The surface that this nanobody covers, on a serine kinase from Maricaulales (possibly a single domain of it), is built mainly from helices and their adjoining loops. One part is polar, presenting arginines, a histidine and a glutamate. The other is hydrophobic, made of isoleucine, methionine, leucine and alanine.

Target sequence: MTKVARKVTICNARGLHARAAAKFVELAQGFDATIHVSRDGETVNADSIMELLMLAAAKGSVIGIESEGPDAERAADSLTELVEARFHEDE

Starting nanobody: QVQLVESGGGMVQPGGSLRLSCAASGFISDDDLMAWVRRAPGKGPEWVSTILWDDGKTYYADSVKGRFTISRDNAKNTLYLQMNSLKPEDTALYYCARTSDNYPPRGRTFFPYWGQGTQVTVSS

The predicted pose of the binder on its target:
Amino acid sequence: MTKVARKVTICNARGLHARAAAKFVELAQGFDATIHVSRDGETVNADSIMELLMLAAAKGSVIGIESEGPDAERAADSLTELVEARFHEDE
Amino acid sequence: QVQLVESGGGMVQPGGSLRLSCAASGFISDDDLMAWVRRAPGKGPEWVSTILWDDGKTYYADSVKGRFTISRDNAKNTLYLQMNSLKPEDTALYYCARTSDNYPPRGRTFFPYWGQGTQVTVSS
């Protein structure tokens, strides 16, 4: 059983806004893994854009990514990379 | 300045179809997304479907996958929801919603721009 946890800091200017959350969901859904995202004690399902928006994770927020399943490590690493790449936004 | 006006609701029998429209006034940015959200009697808002304005990618709640199709017409600034195989549990006030892509929503406002809603009633 593979379960992976990562913490990553939101670093794009707009934070986890609607377009960023949509990219996160799309990437997460490409892996054979169950993924949850947490902030300040709230944990949500990473396959729902509405749930991700409920985290209200602005720039500087630390989020947790928990991934479980056959792709758990690849999913966690790819999602961490997406966040660290500022969701591919110029700032 | 952005106004959203829904239409196309009505009363329909189970198994029937309806097509909702949402006319948007004002500019819709490539960075925006638009959504359908519904509110059943006595319940809070339930997200139904989202479309990204720039590339047209679509997302659906599990409860409507395979039955509902979200689409847009950029030339008319119009969002659509085609609803097929309707069930009594689809009865709700359906809102068109748009999110401003500046910062994450704060508190309970995920979509700061909403229409007035159009009623869909599915009953025998």

Every structure and binding outcome described here is a computational prediction, not a measurement. Residues belong to the nanobody unless marked as the target's.

At the start, D31 in CDR1 forms salt bridges with target R14 and R19, while in CDR2, D54 pairs with target R19 and K57 with target E26. L33 rests on target A18, and framework W47 on target I49 and M50. In CDR3, D101 hydrogen-bonds to target H17, and P104, P105 and F110 cover the hydrophobic patch. Each design is made from the parent sequence, meaning the best one so far.

It would seem from the prediction that P105G leaves affinity for the target lower. The CDR3 proline lies against target L53, and with glycine there the nanobody has no reliable placement. Glycine removes both a nonpolar ring and a restraint on the backbone, and either loss could matter.

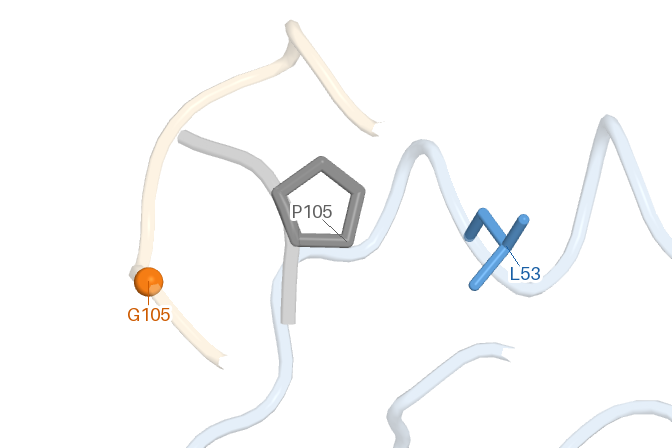
P105G is overlaid on the parent's pose near target L53, with the old side chain gray, the new residue orange and the target's residues blue. These views use one predicted model apiece and draw its polar contacts as dashes; the text goes by what most predictions agree on, which may be fewer bonds.

With Y59R, predicted binding deteriorates versus the parent sequence. The CDR2 tyrosine only grazes target A22 and E26, yet the arginine form cannot be positioned with confidence. Although arginine might in principle pair with that glutamate, the site may prefer an aromatic ring.

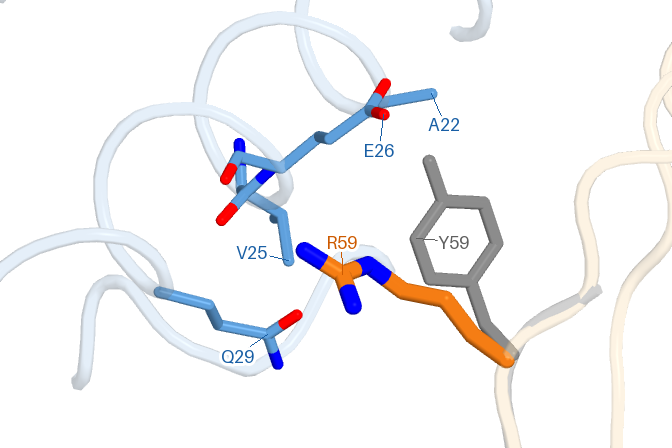
Y59R is overlaid on the parent's pose beside target A22, V25, E26 and Q29.

Note that L33R/Y103T is predicted to weaken affinity. L33 in CDR1 sits on target A18, and Y103 in CDR3 brushes target R14 and H17; the new contacts are uncertain. An arginine could be crowded and repelled so near target R19, but its effect cannot be separated from the loss of the tyrosine.

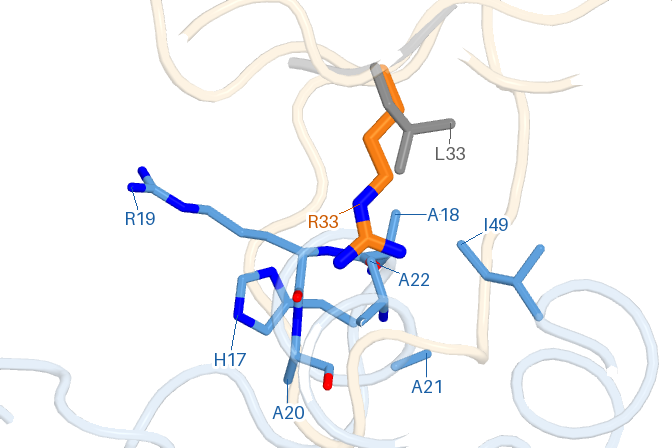
L33R is overlaid on the parent's pose near target H17, A18, R19 and I49.

Against the target, the P105G/R108W form is predicted to perform better than the parent sequence. In CDR3, R108 has no steady partner, whereas W108 lies against target M54. G105 gives up the proline's contact with target L53 and only skims target M54 and A56. Nearby, R106 gains salt bridges to target D40 and E42, despite approaching the positive target R39, while D101 loses its hold on target H17 and the backbone of target R19.

Since P105G alone fares worse, the tryptophan appears to make the difference, plausibly by covering the methionine with its broad ring. Whether it needs the glycine is untested. Both changes are carried forward.

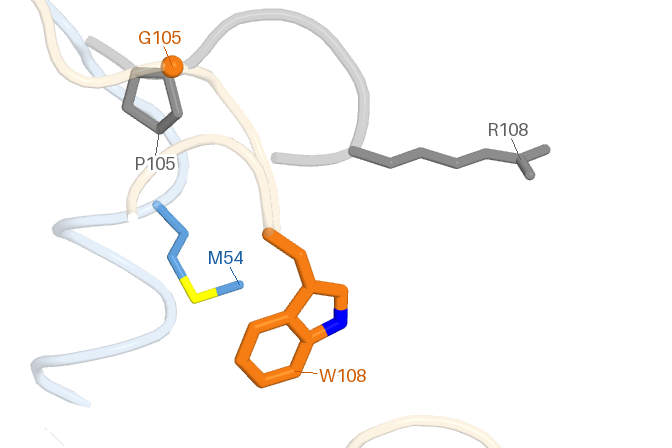
P105G/R108W is shown with target M54, the old binder overlaid on the new pose.

The model suggests that D101N leaves affinity about where it was. In the parent sequence, this CDR3 aspartate now forms a salt bridge with target R14, while the neutral asparagine finds no lasting partner. That bridge seems to add little, and the change is not kept.

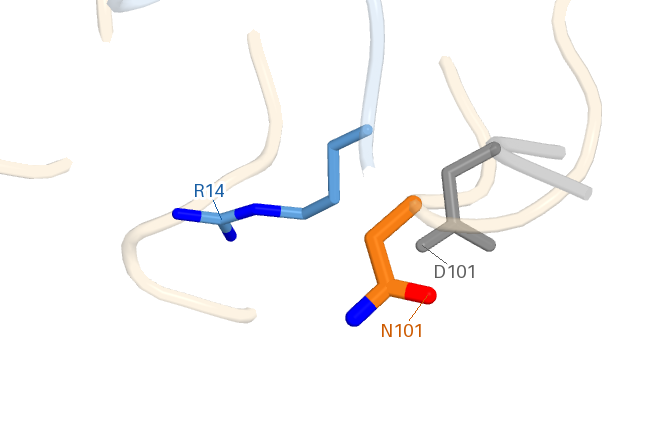
D101N is shown with target R14.

It would seem that D54G/Y59D leaves predicted affinity far lower. These CDR2 changes remove the salt bridge from D54 to target R19 and the ring that Y59 now sets against target I49, and no dependable pose emerges. Losing a charge pair and placing a carboxylate by a hydrophobic residue could both be costly.

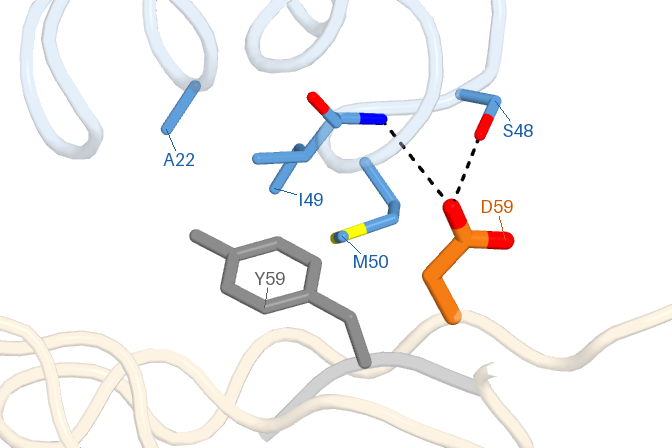
Y59D is shown with target A22, S48, I49 and M50.

With D101S/F110W, both in CDR3, modelled binding deteriorates. D101 pairs with target R14 and F110 nestles among target M50, L53 and M54, but the variant's placement is unresolved. Because D101N tolerates losing the charge, suspicion falls on the larger ring at 110, although serine is not tested alone.

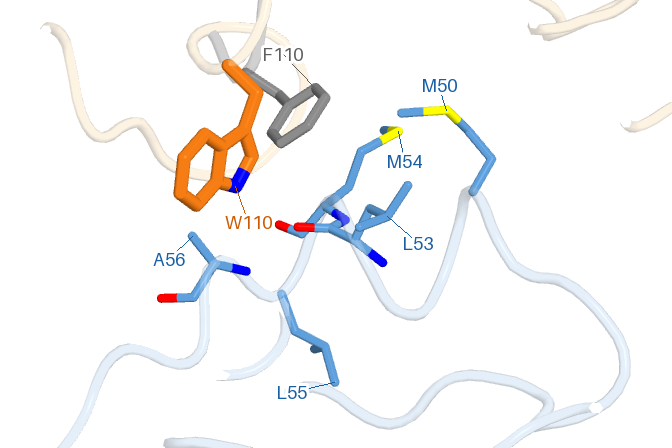
F110W is overlaid on the parent's pose near target M50, L53 and M54.

R106T is expected to weaken affinity for the target. The CDR3 arginine reaches target D40 and E42 and hydrogen-bonds to the backbone of target R39. Threonine, short and neutral, settles on target A56 instead, and F110 loses contact with target M50. A new backbone hydrogen bond between D30 and target R19 apparently does not make up for the lost reach and charge.

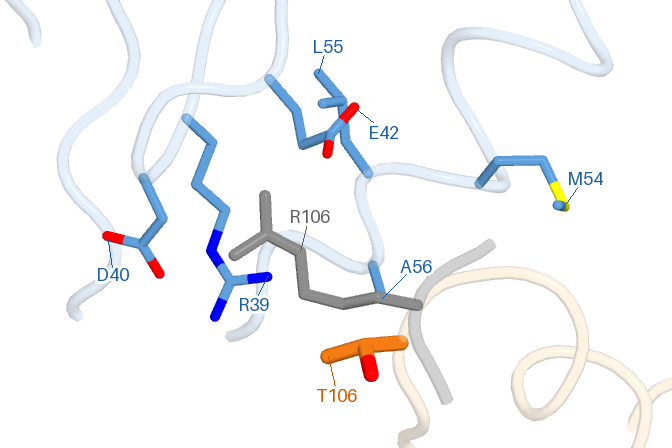
R106T is shown with target R39, D40, E42 and A56.

Against the target, the D31N form is computed to perform on a par with the parent sequence. In CDR1, the salt bridge to target R14 becomes a hydrogen bond with some packing against the same arginine. A neutral polar partner seems adequate here, but the parent keeps D31.

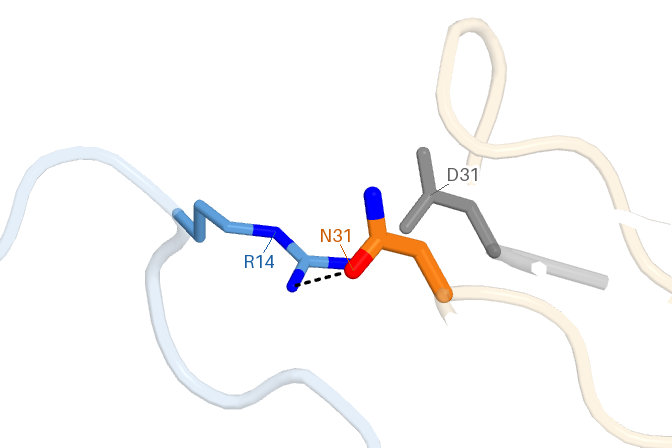
D31N is shown with target R14.

The model suggests that Y59F/G107A leaves affinity roughly unchanged. F59 keeps the tyrosine's contact with target I49 and adds target A22 and V25. In CDR3, the backbone hydrogen bond from G107 to target M54 dwindles to a light touch with alanine. R106 loses both salt bridges and F110 leaves target M50, while D101 gains hydrogen bonds to target H17 and the backbone of target A18. Gains and losses may cancel, and neither change is kept.

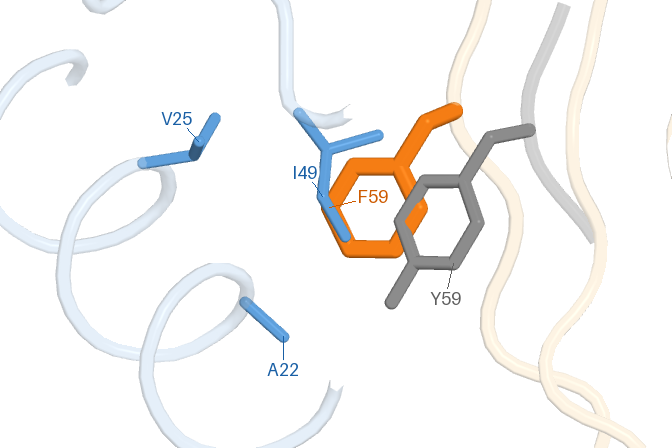
Y59F is shown with target A22, V25 and I49.

It would seem that R106Y/G107W leaves computed affinity much lower. The parent uses these CDR3 positions to reach target D40 and E42 and the backbone of target M54, and the variant cannot be placed reliably. Two bulky rings remove the positive charge and may keep the loop from approaching closely.

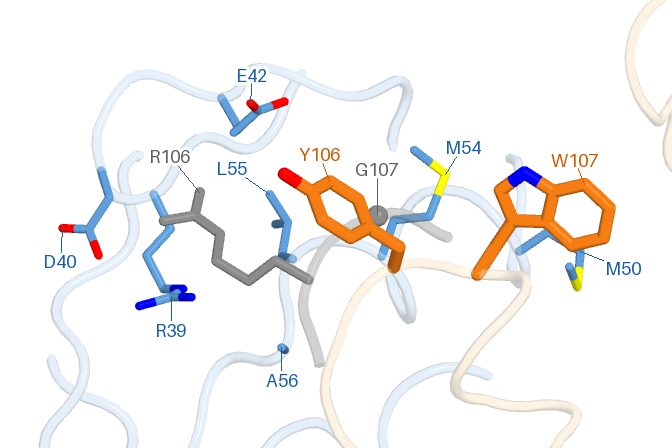
R106Y/G107W is shown with target R39, D40, E42 and M54.

With Y59M, predicted binding falls below that of the parent sequence. Tyrosine lies against target I49, while the methionine form yields no trustworthy contacts. Hydrophobicity alone seems insufficient: of the designs changing this CDR2 position, only the one with phenylalanine holds level, which points to a need for a flat ring.

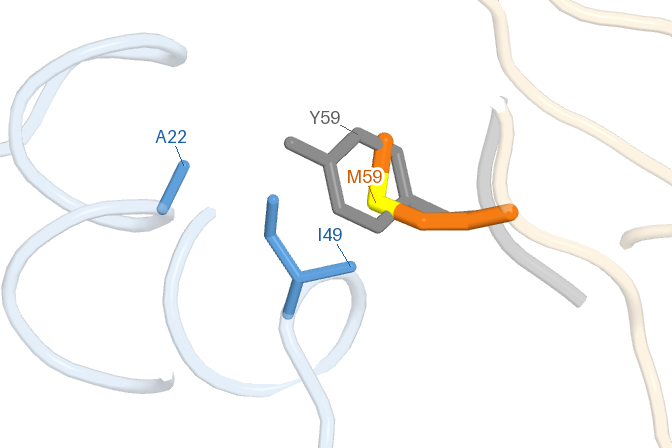
Y59M is shown with target A22 and I49.

Note that R106I/F111Y is predicted to weaken affinity greatly. Isoleucine cannot reproduce the arginine's salt bridges to target D40 and E42, and tyrosine adds a hydroxyl to a CDR3 ring that rests on target M50. The resulting pose is uncertain, so the damage could come from lost charge, an awkwardly buried polar group, or both.

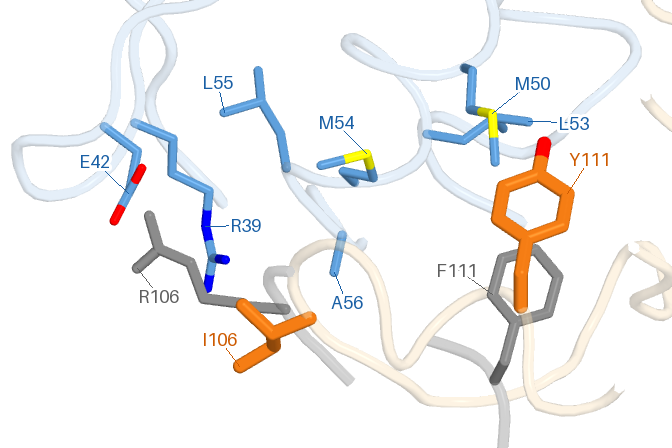
R106I/F111Y is shown with target R39, E42, M50 and M54.

Against the target, the P104T/F110W form is modelled as performing worse than the parent sequence. In CDR3, T104 loses the proline's faint contact with target A56. W110 keeps only target L53, where phenylalanine also meets target M50 and M54, and G107 loses its backbone bond to target M54. New contacts from D30 to target R19 and from Y59 to target A22 do not rescue it. Both designs containing F110W fare worse, hinting that tryptophan fits poorly, though neither isolates it.

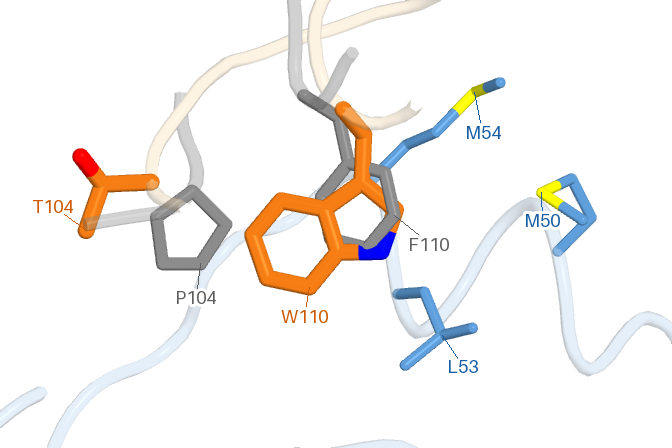
P104T/F110W is shown with target M50, L53 and M54.

The model suggests that R106Y leaves affinity lower than before. Tyrosine cannot form the salt bridges to target D40 and E42, and no clear pose is found. The drop is smaller than with R106Y/G107W, implying that the tryptophan at 107 does additional harm in that pair.

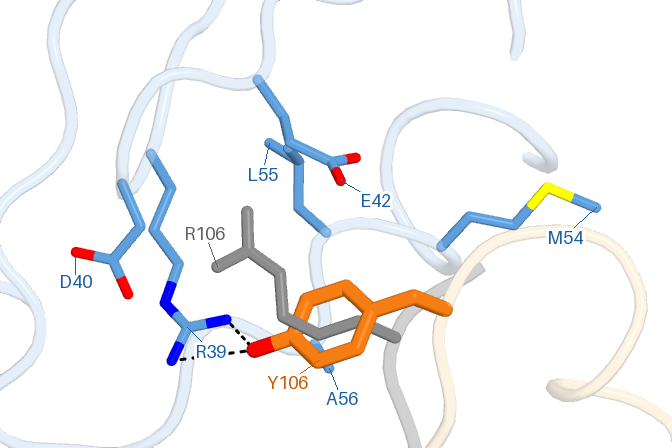
R106Y is shown with target R39, D40 and E42.

It would seem that R106E/G107Y leaves predicted affinity lower. The variant's contacts are unresolved, but glutamate would bring a negative charge toward target D40 and E42, the arginine's partners. Tyrosine may also disturb the close backbone pairing that glycine makes with target M54.

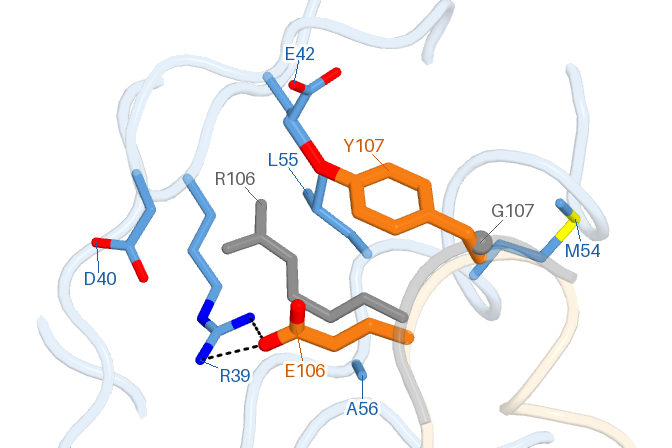
R106E/G107Y is shown with target R39, D40, E42 and M54.

With P104M/F111L, predicted binding improves greatly over the parent sequence. Where P104 only grazes target A56, M104 lies against target L16, A56, A57 and A58. Further along CDR3, L111 touches target M50 more lightly than phenylalanine does, and D30 in CDR1 gains a backbone hydrogen bond to target R19.

A long, flexible, nonpolar side chain suits a loop surface of leucine and alanines, so methionine is a plausible source of the gain. Neither change is tested alone, however, and both are carried forward.

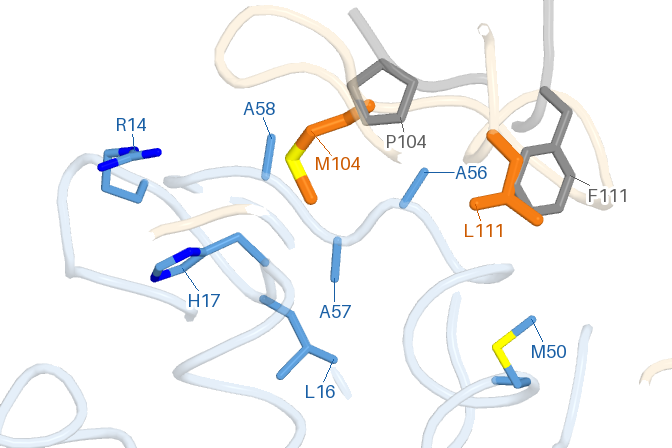
P104M/F111L is shown with target L16, M50, A56, A57 and A58.

T99N is expected to improve affinity for the target. Neither threonine nor asparagine at this CDR3 position has a steady target contact, so direct contacts do not explain the result. Elsewhere, W47 gains packing against target I49, D55 a salt bridge with target R19, and N102 a hydrogen bond to target H17. D30 and D31 lose their bonds to target R19, and D31 its packing against target R14. The effect may run through loop shape, and T99N joins the parent sequence.

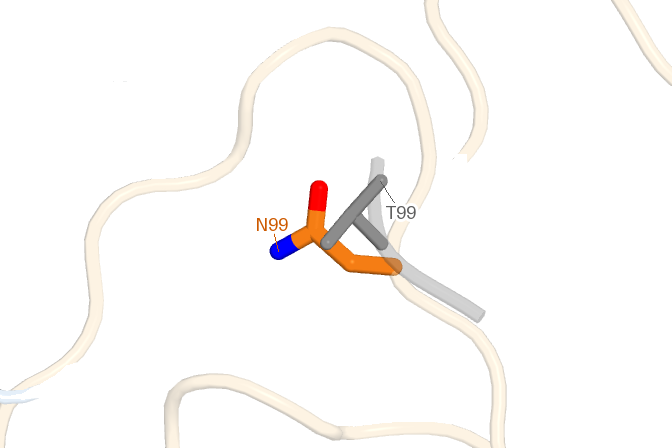
T99N is shown with no target residue close enough to draw.

Against the target, the D101P/G105L form is predicted to perform worse than the parent sequence. Position 101 has no stable contact before or after, and leucine at 105 skims target L53, M54 and A56 just as glycine does. The losses lie elsewhere: N102 leaves target H17, and L33 leaves target A18. Both changes restrict the CDR3 backbone, which may shift other residues out of place.

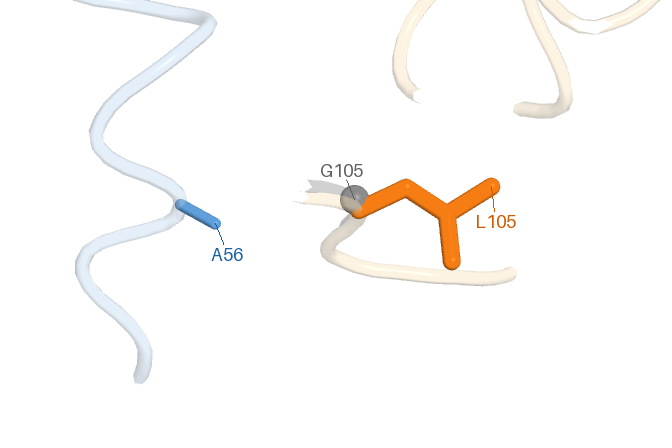
G105L is shown with target A56.

The best design overall carries T99N/P104M/P105G/R108W/F111L. Its interface is modelled with confidence, and it is predicted to bind far better than the starting nanobody.

Final sequence: QVQLVESGGGMVQPGGSLRLSCAASGFISDDDLMAWVRRAPGKGPEWVSTILWDDGKTYYADSVKGRFTISRDNAKNTLYLQMNSLKPEDTALYYCARNSDNYMGRGWTFLPYWGQGTQVTVSS

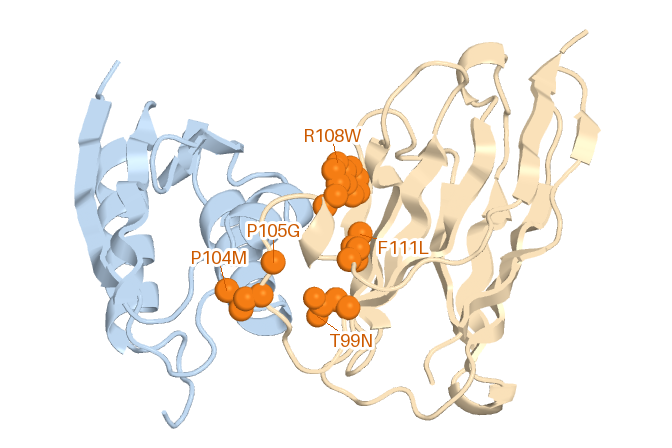
The whole final complex shows the target in pale blue and the nanobody in pale orange, with side chains that differ from the start as orange spheres.

Against this target, the predictions favor a CDR3 that covers the hydrophobic patch: methionine at 104 against target L16 and A56 to A58, tryptophan at 108 on target M54, and phenylalanine at 110 on target M50 and L53. Between them, they favor arginine at 106 to reach target D40, and a small residue at 107, where glycine bonds to the backbone of target M54. Asparagine at 99 seems to help indirectly, while G105 and L111 are supported only alongside their partner changes.

Around this core, the predictions favor an aromatic ring at 59, with W47 and L33 supplying further nonpolar contacts. On the polar side, D54 and D55 meet target R19, K57 meets target E26, N102 meets target H17, and D31 meets target R14, where asparagine also appears to serve. The predictions disfavor replacing R106, removing the ring at 59, adding bulk at 107, and making P105G on its own. More tentatively, since these changes come only in pairs, they argue against tryptophan at 110, arginine at 33 and loss of the acid at 54.